The starting design was an antibody Fv set against a subtilisin inhibitor domain-containing protein from Streptosporangium saharense, lying mostly along one of the target's loops.

Target sequence: MRTVKIVATVLTLTAATMPSPLSGAVSESAVTLSLSVGDSPARSVLLRCDRDDSRPSFATACGMLGRFGGDLTRMTYDIDMICDEERVPHTVSASGTWEGRAVRFEHTYDNRCELTALTGPVFSF

Starting design: VH: QITLKESGPTLVKPTQTLTLTCTFSGFSFDTSGVTISWIRQPPGKALEWLASIDYSDRKLNNPSLKSRLTVTKDTSKNQVVLTMTNMDPVDTATYYCARSGAIIFDGPRHYVWGQGTLVTVSS VL: DIQMTQSPSSLSTSVGDRVTITCRASQGIKFFLAWYQQKPGKAPKLLIYAASNLQSGVASRFSGSGSGTDFTFTISSLQPEDVATYFCQQTSVYPRTFGQGTKLEIK

Folding the sequences together gives this model.
């Protein structure tokens, strides 16, 4: 019981000399995104969120993923968006790494409106 | 800061038409990803969604009331208008307008309601 | 239309207690469920969206879980300011539909 407290105390004392050794370390966030509309061939992009990327659409997609911790199954963008009932399947996938953690996602949305309502700009390539 | 305020008559007679105006500030309704909804709450009862209109002028009405409801917008005045025909005492409720918006990279405002206005329908 | 059935209809408990409220949808809504707090004479305040996502500026003692048809809302430690009516809303389809609410009081 007391040994755990002694170890914590020692760690506290060493904090006075600790540099910031991890300030430059960034966990990998690189995700391959794919979109297929109807019978059209899939289009894919590699989204890198672990480095500076000047393309505005990628920065916005990275922001969306960051807001949901890379969990695309929980993403919402504008849940009150009014969607047409016209069905044109939009099949998407995401595969890779977000902050060092594996990402795998695949889903088919009924149309572009539903895709946009849930994922926003993530699959707008 | 985003705000919405409902305005219109507080007392309406049966069979009359109710017109409510939602006036908002802190955003433009022609900005993509914005939807304004009308929701009502009869005293002591559950909330009921009435109608929605989005930035691109797409509209939906609650099917149980659709022939009675019209929703329109005037983006130059930052207003959305609800018209409800043939009012009845069962339509007595607090009427709210609410804005929902797309989640953006740095946008904290997901859903904002007006304060509501009580509309009483009685002779 | 998707009916939302909420339980219990009222609840009286003590400051510091854990509060659990449930919501059931008449058909599958995945995770498209929101939780609201409403105090007398006030507009509803969104607490949780998409079943488990805490709205910005909402205290961390509030949480939600569930998917499909069965959902749970939890206050980990009840505070005096949490006295309100709580209700769920499905956000899967139109028309949006709401639970009847749970009136929460302190003993």
């Amino acid at each position: 019981m007391r040994t755990v407290k002694i170890v914590a105390t020692v760690l506290t004392l060493t904090a006075a000399t600790m540099p910031s050794p991890l300030s430059g370390a960034v966990s990998e966030s690189a995700v391959t995104l794919s979109l297929s509309v109807g019978d059209s061939p899939a289009r894919s992009v590699l989204l890198r969120c672990d480095r500076d990327d000047s393309r505005p659409s990628f920065a916005t997609a990275c922001g969306m993923l960051g807001r949901f911790g890379g969990d695309l199954t929980r993403m919402t963008y504008d849940i009150d968006m009014i969607c047409d009932e016209e069905r044109v399947p939009h099949t998407v996938s995401a595969s890779g790494t977000w902050e060092g953690r594996a990402v795998r996602f695949e889903h088919t949305y009924d149309n572009r409106c539903e895709l946009t309502a849930l994922t926003g700009p993530v699959f707008s390539f | 800061q985003i705000t919405l305020k409902e305005s219109g008559p507080t007392l309406v007679k049966p069979t009359q038409t109710l017109t409510l105006t939602c006036t908002f500030s802190g955003f433009s309704f022609d900005t993509s990803g914005v939807t304004i909804s009308w929701i009502r709450q009869p005293p002591g009862k559950a909330l009921e969604w009435l109608a929605s209109i989005d930035y691109s002028d797409r509209k939906l009405n609650n099917p149980s009331l659709k022939s009675r409801l019209t929703v329109t917008k005037d983006t130059s005045k930052n207003q959305v208008v609800l018209t409800m025909t043939n009012m009845d005492p069962v339509d007595t409720a607090t009427y709210y307008c609410a804005r929902s918006g797309a989640i953006i990279f740095d946008g904290p405002r997901h859903y904002v309601w007006g304060q509501g206005t009580l509309v009483t329908v009685s002779s | 239309d998707i009916q939302m059935t909420q339980s219990p209809s009222s609840l009286s408990t003590s400051v510091g207690d854990r509060v659990t409220i449930t919501c059931r949808a008449s058909q599958g809504i995945k995770f498209f469920l929101a939780w609201y707090q409403q105090k007398p004479g006030k507009a509803p305040k969104l607490l949780i969206y998409a079943a488990s996502n805490l709205q910005s500026g909402v205290a961390s003692r509030f949480s939600g879980s569930g998917s499909g048809t069965d959902f749970t809302f939890t206050i980990s430690s009840l505070q005096p300011e949490d006295v309100a009516t709580y209700f769920c809303q499905q956000t899967s389809v139109y028309p949006r539909t709401f639970g009847q609410g749970t009136k929460l009081e302190i003993k």

Every structure and outcome here came from computation, not from an assay. Numbering runs sequentially along each chain rather than following an antibody scheme. Binder residues are marked heavy or light, and all others belong to the target.

Target D80 formed a salt bridge with light R96 and a hydrogen bond with heavy S100, while its backbone bonded to heavy T35 and light Y94. Nearby, target I79 lay against light T91, and target I82 against heavy D54, R58 and L60. Heavy CDR3 ran alongside target Y77, and light CDR1 and CDR2 met target R74.

The first variant carried light R96M, replacing the arginine that paired with target D80 and hydrogen-bonded to the backbone of I79. With this edit, predicted affinity fell far below that of the starting design. No reliable pose emerged. Methionine has neither a charge nor a side-chain hydrogen-bond donor, so it probably could not sustain either interaction.

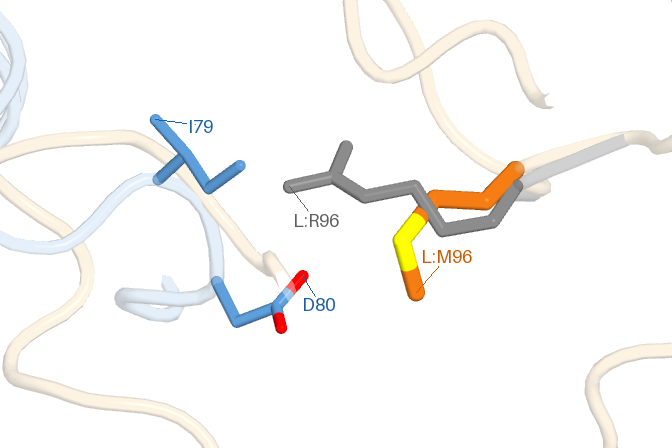
Light R96M laid onto the starting pose by target I79 and D80, with the old side chain gray, the new one orange and target residues blue. In every panel, a dashed line is a polar contact in that particular model; the discussion ignores those that don't recur across predictions.

The next variant combined heavy G101S with light Y49K. The glycine had grazed target Y77 and D78, and the framework tyrosine had brushed target R67, F68 and T76. If both edits were made, the prediction ran, binding would be badly compromised. The complex could not be placed with confidence. Serine may have constrained the loop, or lysine may have been unwelcome near target R67.

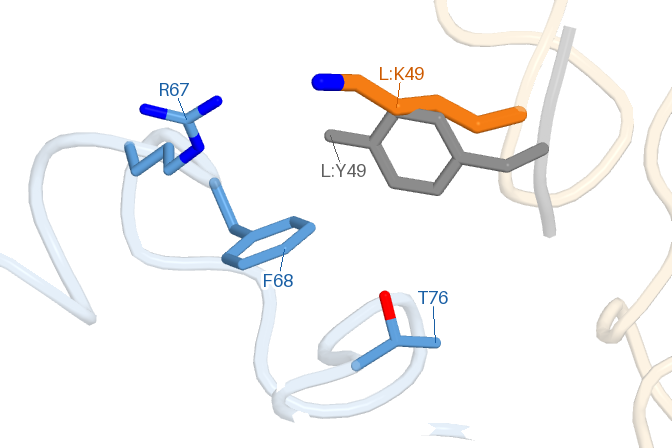
Light Y49K laid onto the starting pose, with target R67, F68 and T76.

Heavy I53W and light R96K changed an isoleucine at the fringe of target I82 and the arginine holding target I79 and D80. The pair greatly weakened modelled binding and left no dependable pose. Lysine keeps the charge but lacks arginine's flat, branched hydrogen-bonding tip. That may have mattered, although the bulky tryptophan could equally have been responsible.

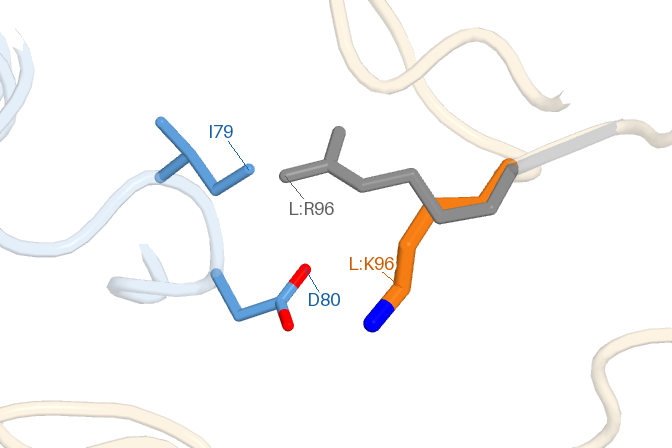
Light R96K overlaid on the starting pose beside target I79 and D80.

Light Y49L came with light T91P, altering the tyrosine that skimmed target R67, F68 and T76 and the threonine resting on target I79. This variant was predicted to associate far less readily than the starting design. Its placement was uncertain. Proline removes a backbone hydrogen-bond donor and might have distorted light CDR3, but its effect could not be separated from the leucine's.

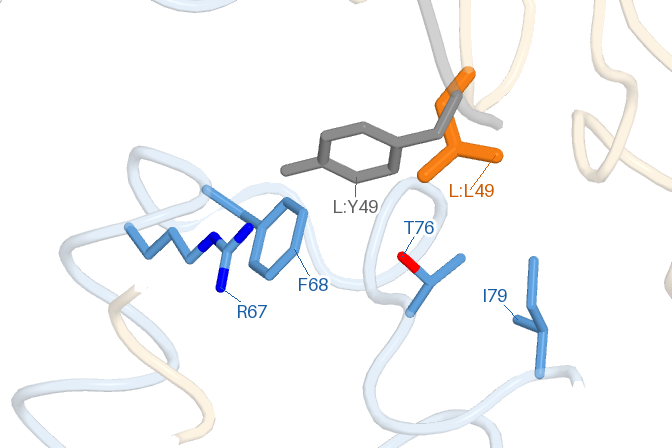
Light Y49L with target R67, F68, T76 and I79.

Heavy R58K was then paired with light F31H. The arginine had leaned on target I82 and bonded to its backbone, while the phenylalanine had covered target T73 and R74. With these edits, predicted affinity rose, and the variant became the best design so far. The lysine lay against target I82 and D84 and formed salt bridges with D84 and E85. The histidine stayed against target R74 and added a hydrogen bond to its backbone. Either set of new polar contacts could have helped, and both edits were carried forward.

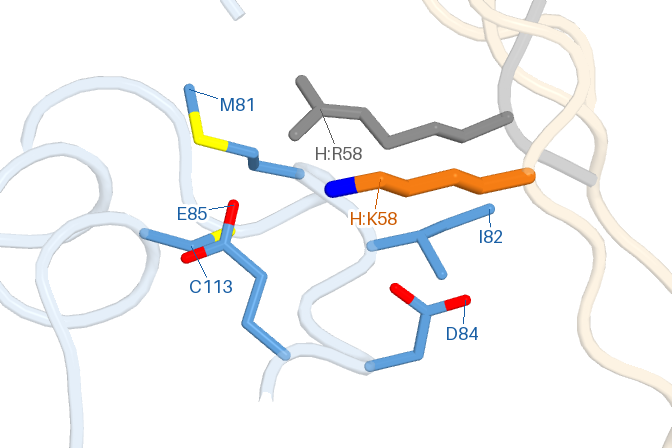
Heavy R58K among target M81, I82, D84, E85 and C113.

On that background came heavy I103N and light Y49V. The isoleucine had touched target T76 and Y77, bonding backbone to backbone with the latter, and the tyrosine had rested on target F68. Were these edits made, predicted binding would be about the same, so they were not kept. The asparagine hydrogen-bonded to target Y77 and the valine met target T76. Heavy I104 took over the F68 contact and the Y77 backbone bond, and light N53 bonded to target R67. These gains may have offset the loss of heavy A102's contact with Y77 and light R96's salt bridge with D80.

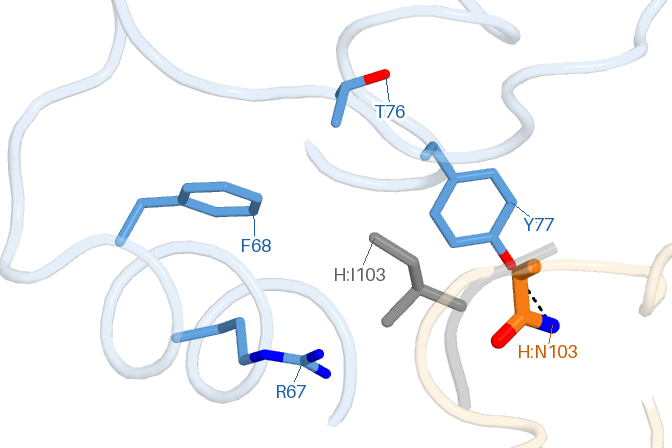
Heavy I103N beside target R67, F68, T76 and Y77.

Heavy A102S and heavy I103M altered neighbours that both touched target Y77, the isoleucine also reaching T76. Together they weakened predicted binding relative to the best design so far. Both new residues kept the old contacts, including the backbone bond, while heavy F105 came away from target T60 and Y77. The loop may have shifted, but the contacts gave no clear explanation.

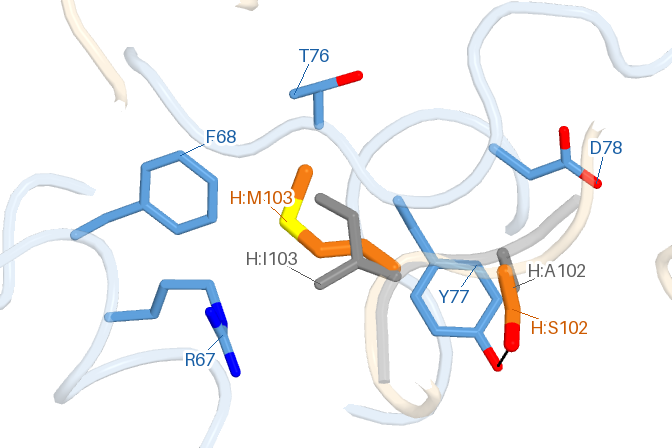
Heavy A102S and I103M with target R67, F68, T76, Y77 and D78.

Light T91I, on its own, replaced the threonine against target I79. The variant was computed to associate much less readily than the best design so far. Isoleucine still touched I79, while target T76 gained a contact with light F32 and lost one with heavy I103. Such modest changes hardly explained so large a drop. The site may need threonine's smaller size or its hydroxyl, even beside a hydrophobic partner.

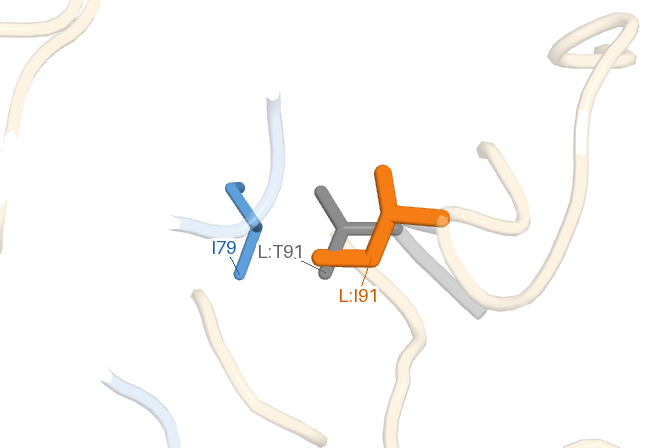
Light T91I next to target I79.

Heavy K58F and heavy F105V replaced the lysine that touched target I82 and paired with D84 and E85, and the ring lying on target T60 and Y77. With both in place, expected affinity fell steeply, and no trustworthy pose was found. Phenylalanine cannot form salt bridges with that acidic patch, a plausible cost, though the valine may have contributed.

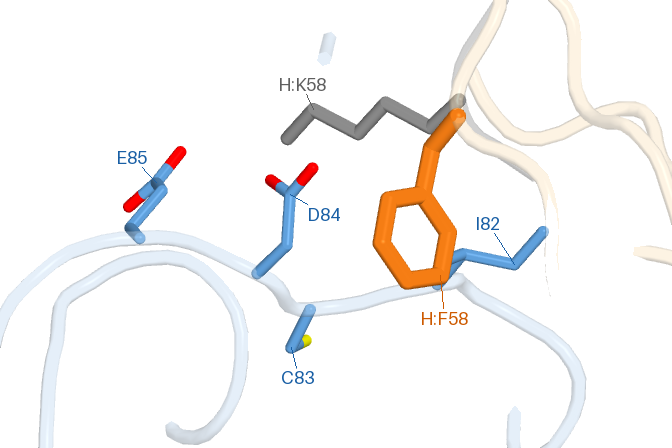
Heavy K58F laid onto the earlier pose, with target I82, C83, D84 and E85.

Another variant joined heavy S52F to light T91I. The serine had only just reached target I82, and the threonine had sat against target I79. If these edits were made, binding was expected to suffer severely. The pose was unresolved. Since light T91I had already done poorly alone, little could be learned about the phenylalanine.

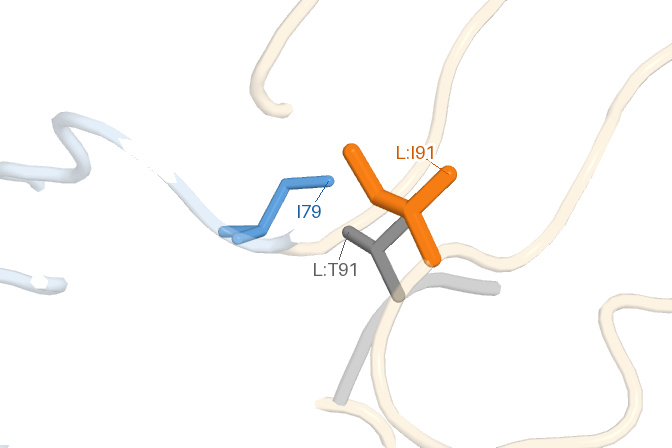
Light T91I, from the paired variant, with target I79.

Light R96M was next made in the best design so far, where the arginine still bonded to the backbone of target I79 and paired with D80. The edit again sharply weakened modelled binding, with no convincing pose. The contacts gained at heavy K58 and light H31 apparently could not make up for this arginine.

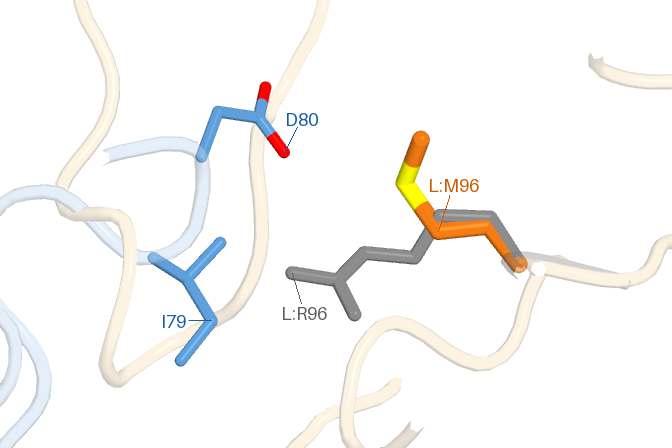
Light R96M overlaid on the earlier pose by target I79 and D80.

Heavy I53F and heavy R109Q changed a residue that grazed target I82 and one with no lasting target contact. This variant was predicted to associate far less readily than the best design so far, and it could not be reliably positioned. Direct contacts did not explain that. Both variants with an aromatic residue at heavy position 53 fared badly, hinting at crowding within the antibody, but neither tested it alone.

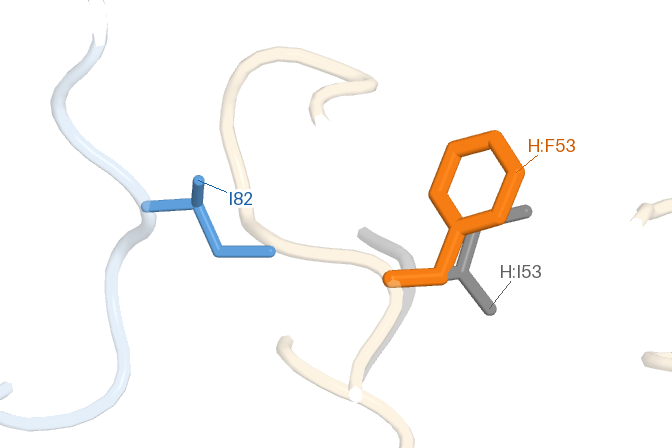
Heavy I53F laid onto the earlier pose near target I82.

Heavy F105I replaced the ring that rested on target T60 and Y77. With this edit, predicted affinity rose, and it was carried forward in the new best design so far. The isoleucine only brushed Y77, so its own contacts did not account for the gain. A smaller hydrophobic side chain may have let heavy CDR3 settle better, although valine there had not rescued the variant carrying heavy K58F.

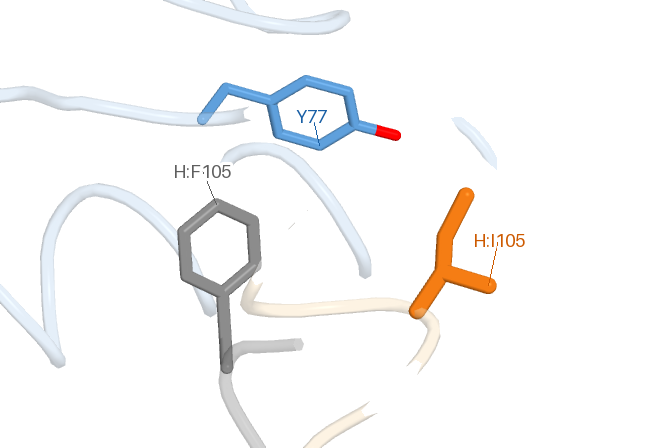
Heavy F105I by target Y77, with the previous binder laid onto the new pose.

Light H31E and light Y94L followed. The histidine had lain against target R74 and bonded to its backbone, and the tyrosine had bonded to the backbone of target D80. Were both made, modelled binding would be heavily compromised. No credible pose emerged. Glutamate might look a natural partner for R74, but neither new side chain can donate a hydrogen bond to a backbone carbonyl, which may have been the cost.

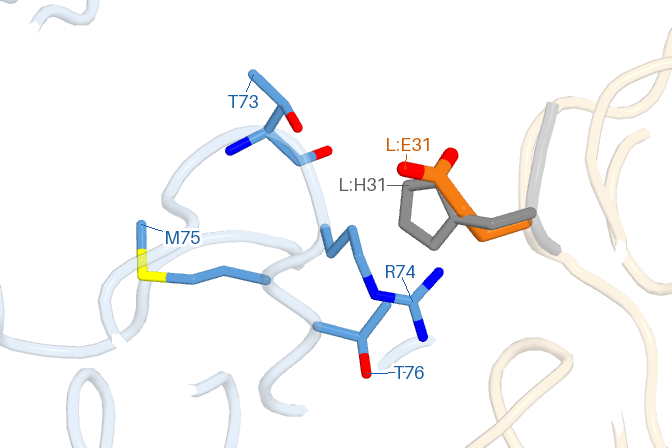
Light H31E laid onto the earlier pose, with target T73, R74, M75 and T76.

Light K30R and light F32L changed a lysine with no consistent target contact and a ring touching target I79 and L118. The pair strengthened predicted binding over the best design so far, and both were kept. The arginine lay against target H107 and hydrogen-bonded to it, while the leucine retained only L118. Heavy T35 gained contact with target I82, and heavy S100 traded its bond to the D80 side chain for bonds to D78 and the D80 backbone. Light H31 and light A50 lost their hydrogen bonds to target R74. The benefit could have come from the new H107 contact, from resettling around the smaller leucine, or from both.

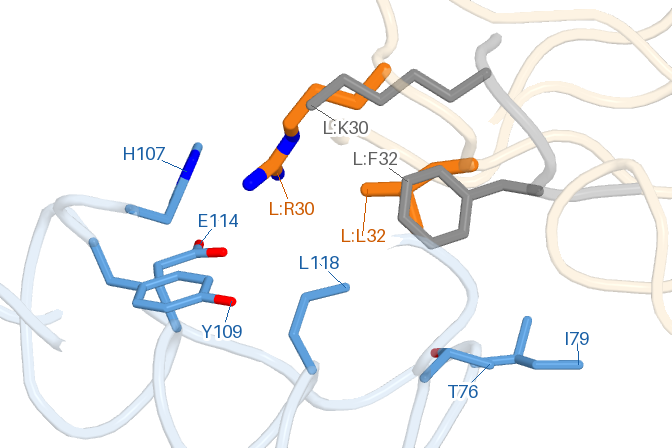
Light K30R and F32L with target T76, I79, H107, Y109, E114 and L118.

That variant was the best overall, with predicted binding far better than the starting design's and a confidently modelled interface. It carried heavy R58K and F105I together with light K30R, F31H and F32L.

Final design: VH: QITLKESGPTLVKPTQTLTLTCTFSGFSFDTSGVTISWIRQPPGKALEWLASIDYSDKKLNNPSLKSRLTVTKDTSKNQVVLTMTNMDPVDTATYYCARSGAIIIDGPRHYVWGQGTLVTVSS VL: DIQMTQSPSSLSTSVGDRVTITCRASQGIRHLLAWYQQKPGKAPKLLIYAASNLQSGVASRFSGSGSGTDFTFTISSLQPEDVATYFCQQTSVYPRTFGQGTKLEIK

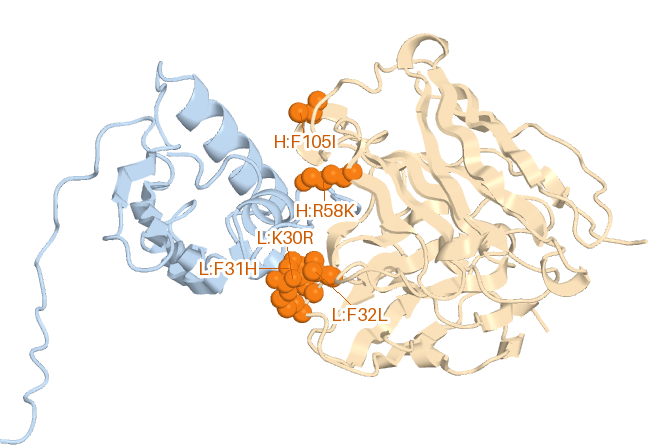
The whole final complex, with the target pale blue, the binder pale orange and the side chains that differ from the start as orange spheres.

The predictions favored a binder that held the target loop from Y77 to D84 through both its backbone and its side chains. Around target I79 and D80, that meant arginine at light 96 and a small, polar threonine at light 91, supported by hydrogen bonds from light Y94 and heavy T35, S100 and Y111. Lysine at heavy 58 suited the stretch from target I82 to the acidic D84. Heavy CDR3 supplied packing and a backbone bond at target Y77, with isoleucine preferred to phenylalanine at heavy 105. On the evidence of paired edits only, light CDR1 did best with arginine at 30 toward target H107, histidine at 31 along the backbone of target T73 to M75, and leucine at 32 against target L118.

The clearest things to avoid were methionine at light 96 and isoleucine at light 91, each very costly alone in the predictions. Less certainly, they disfavored aromatic bulk at heavy 53 and 58, and the loss of hydrogen-bond donors at light 31 and 94.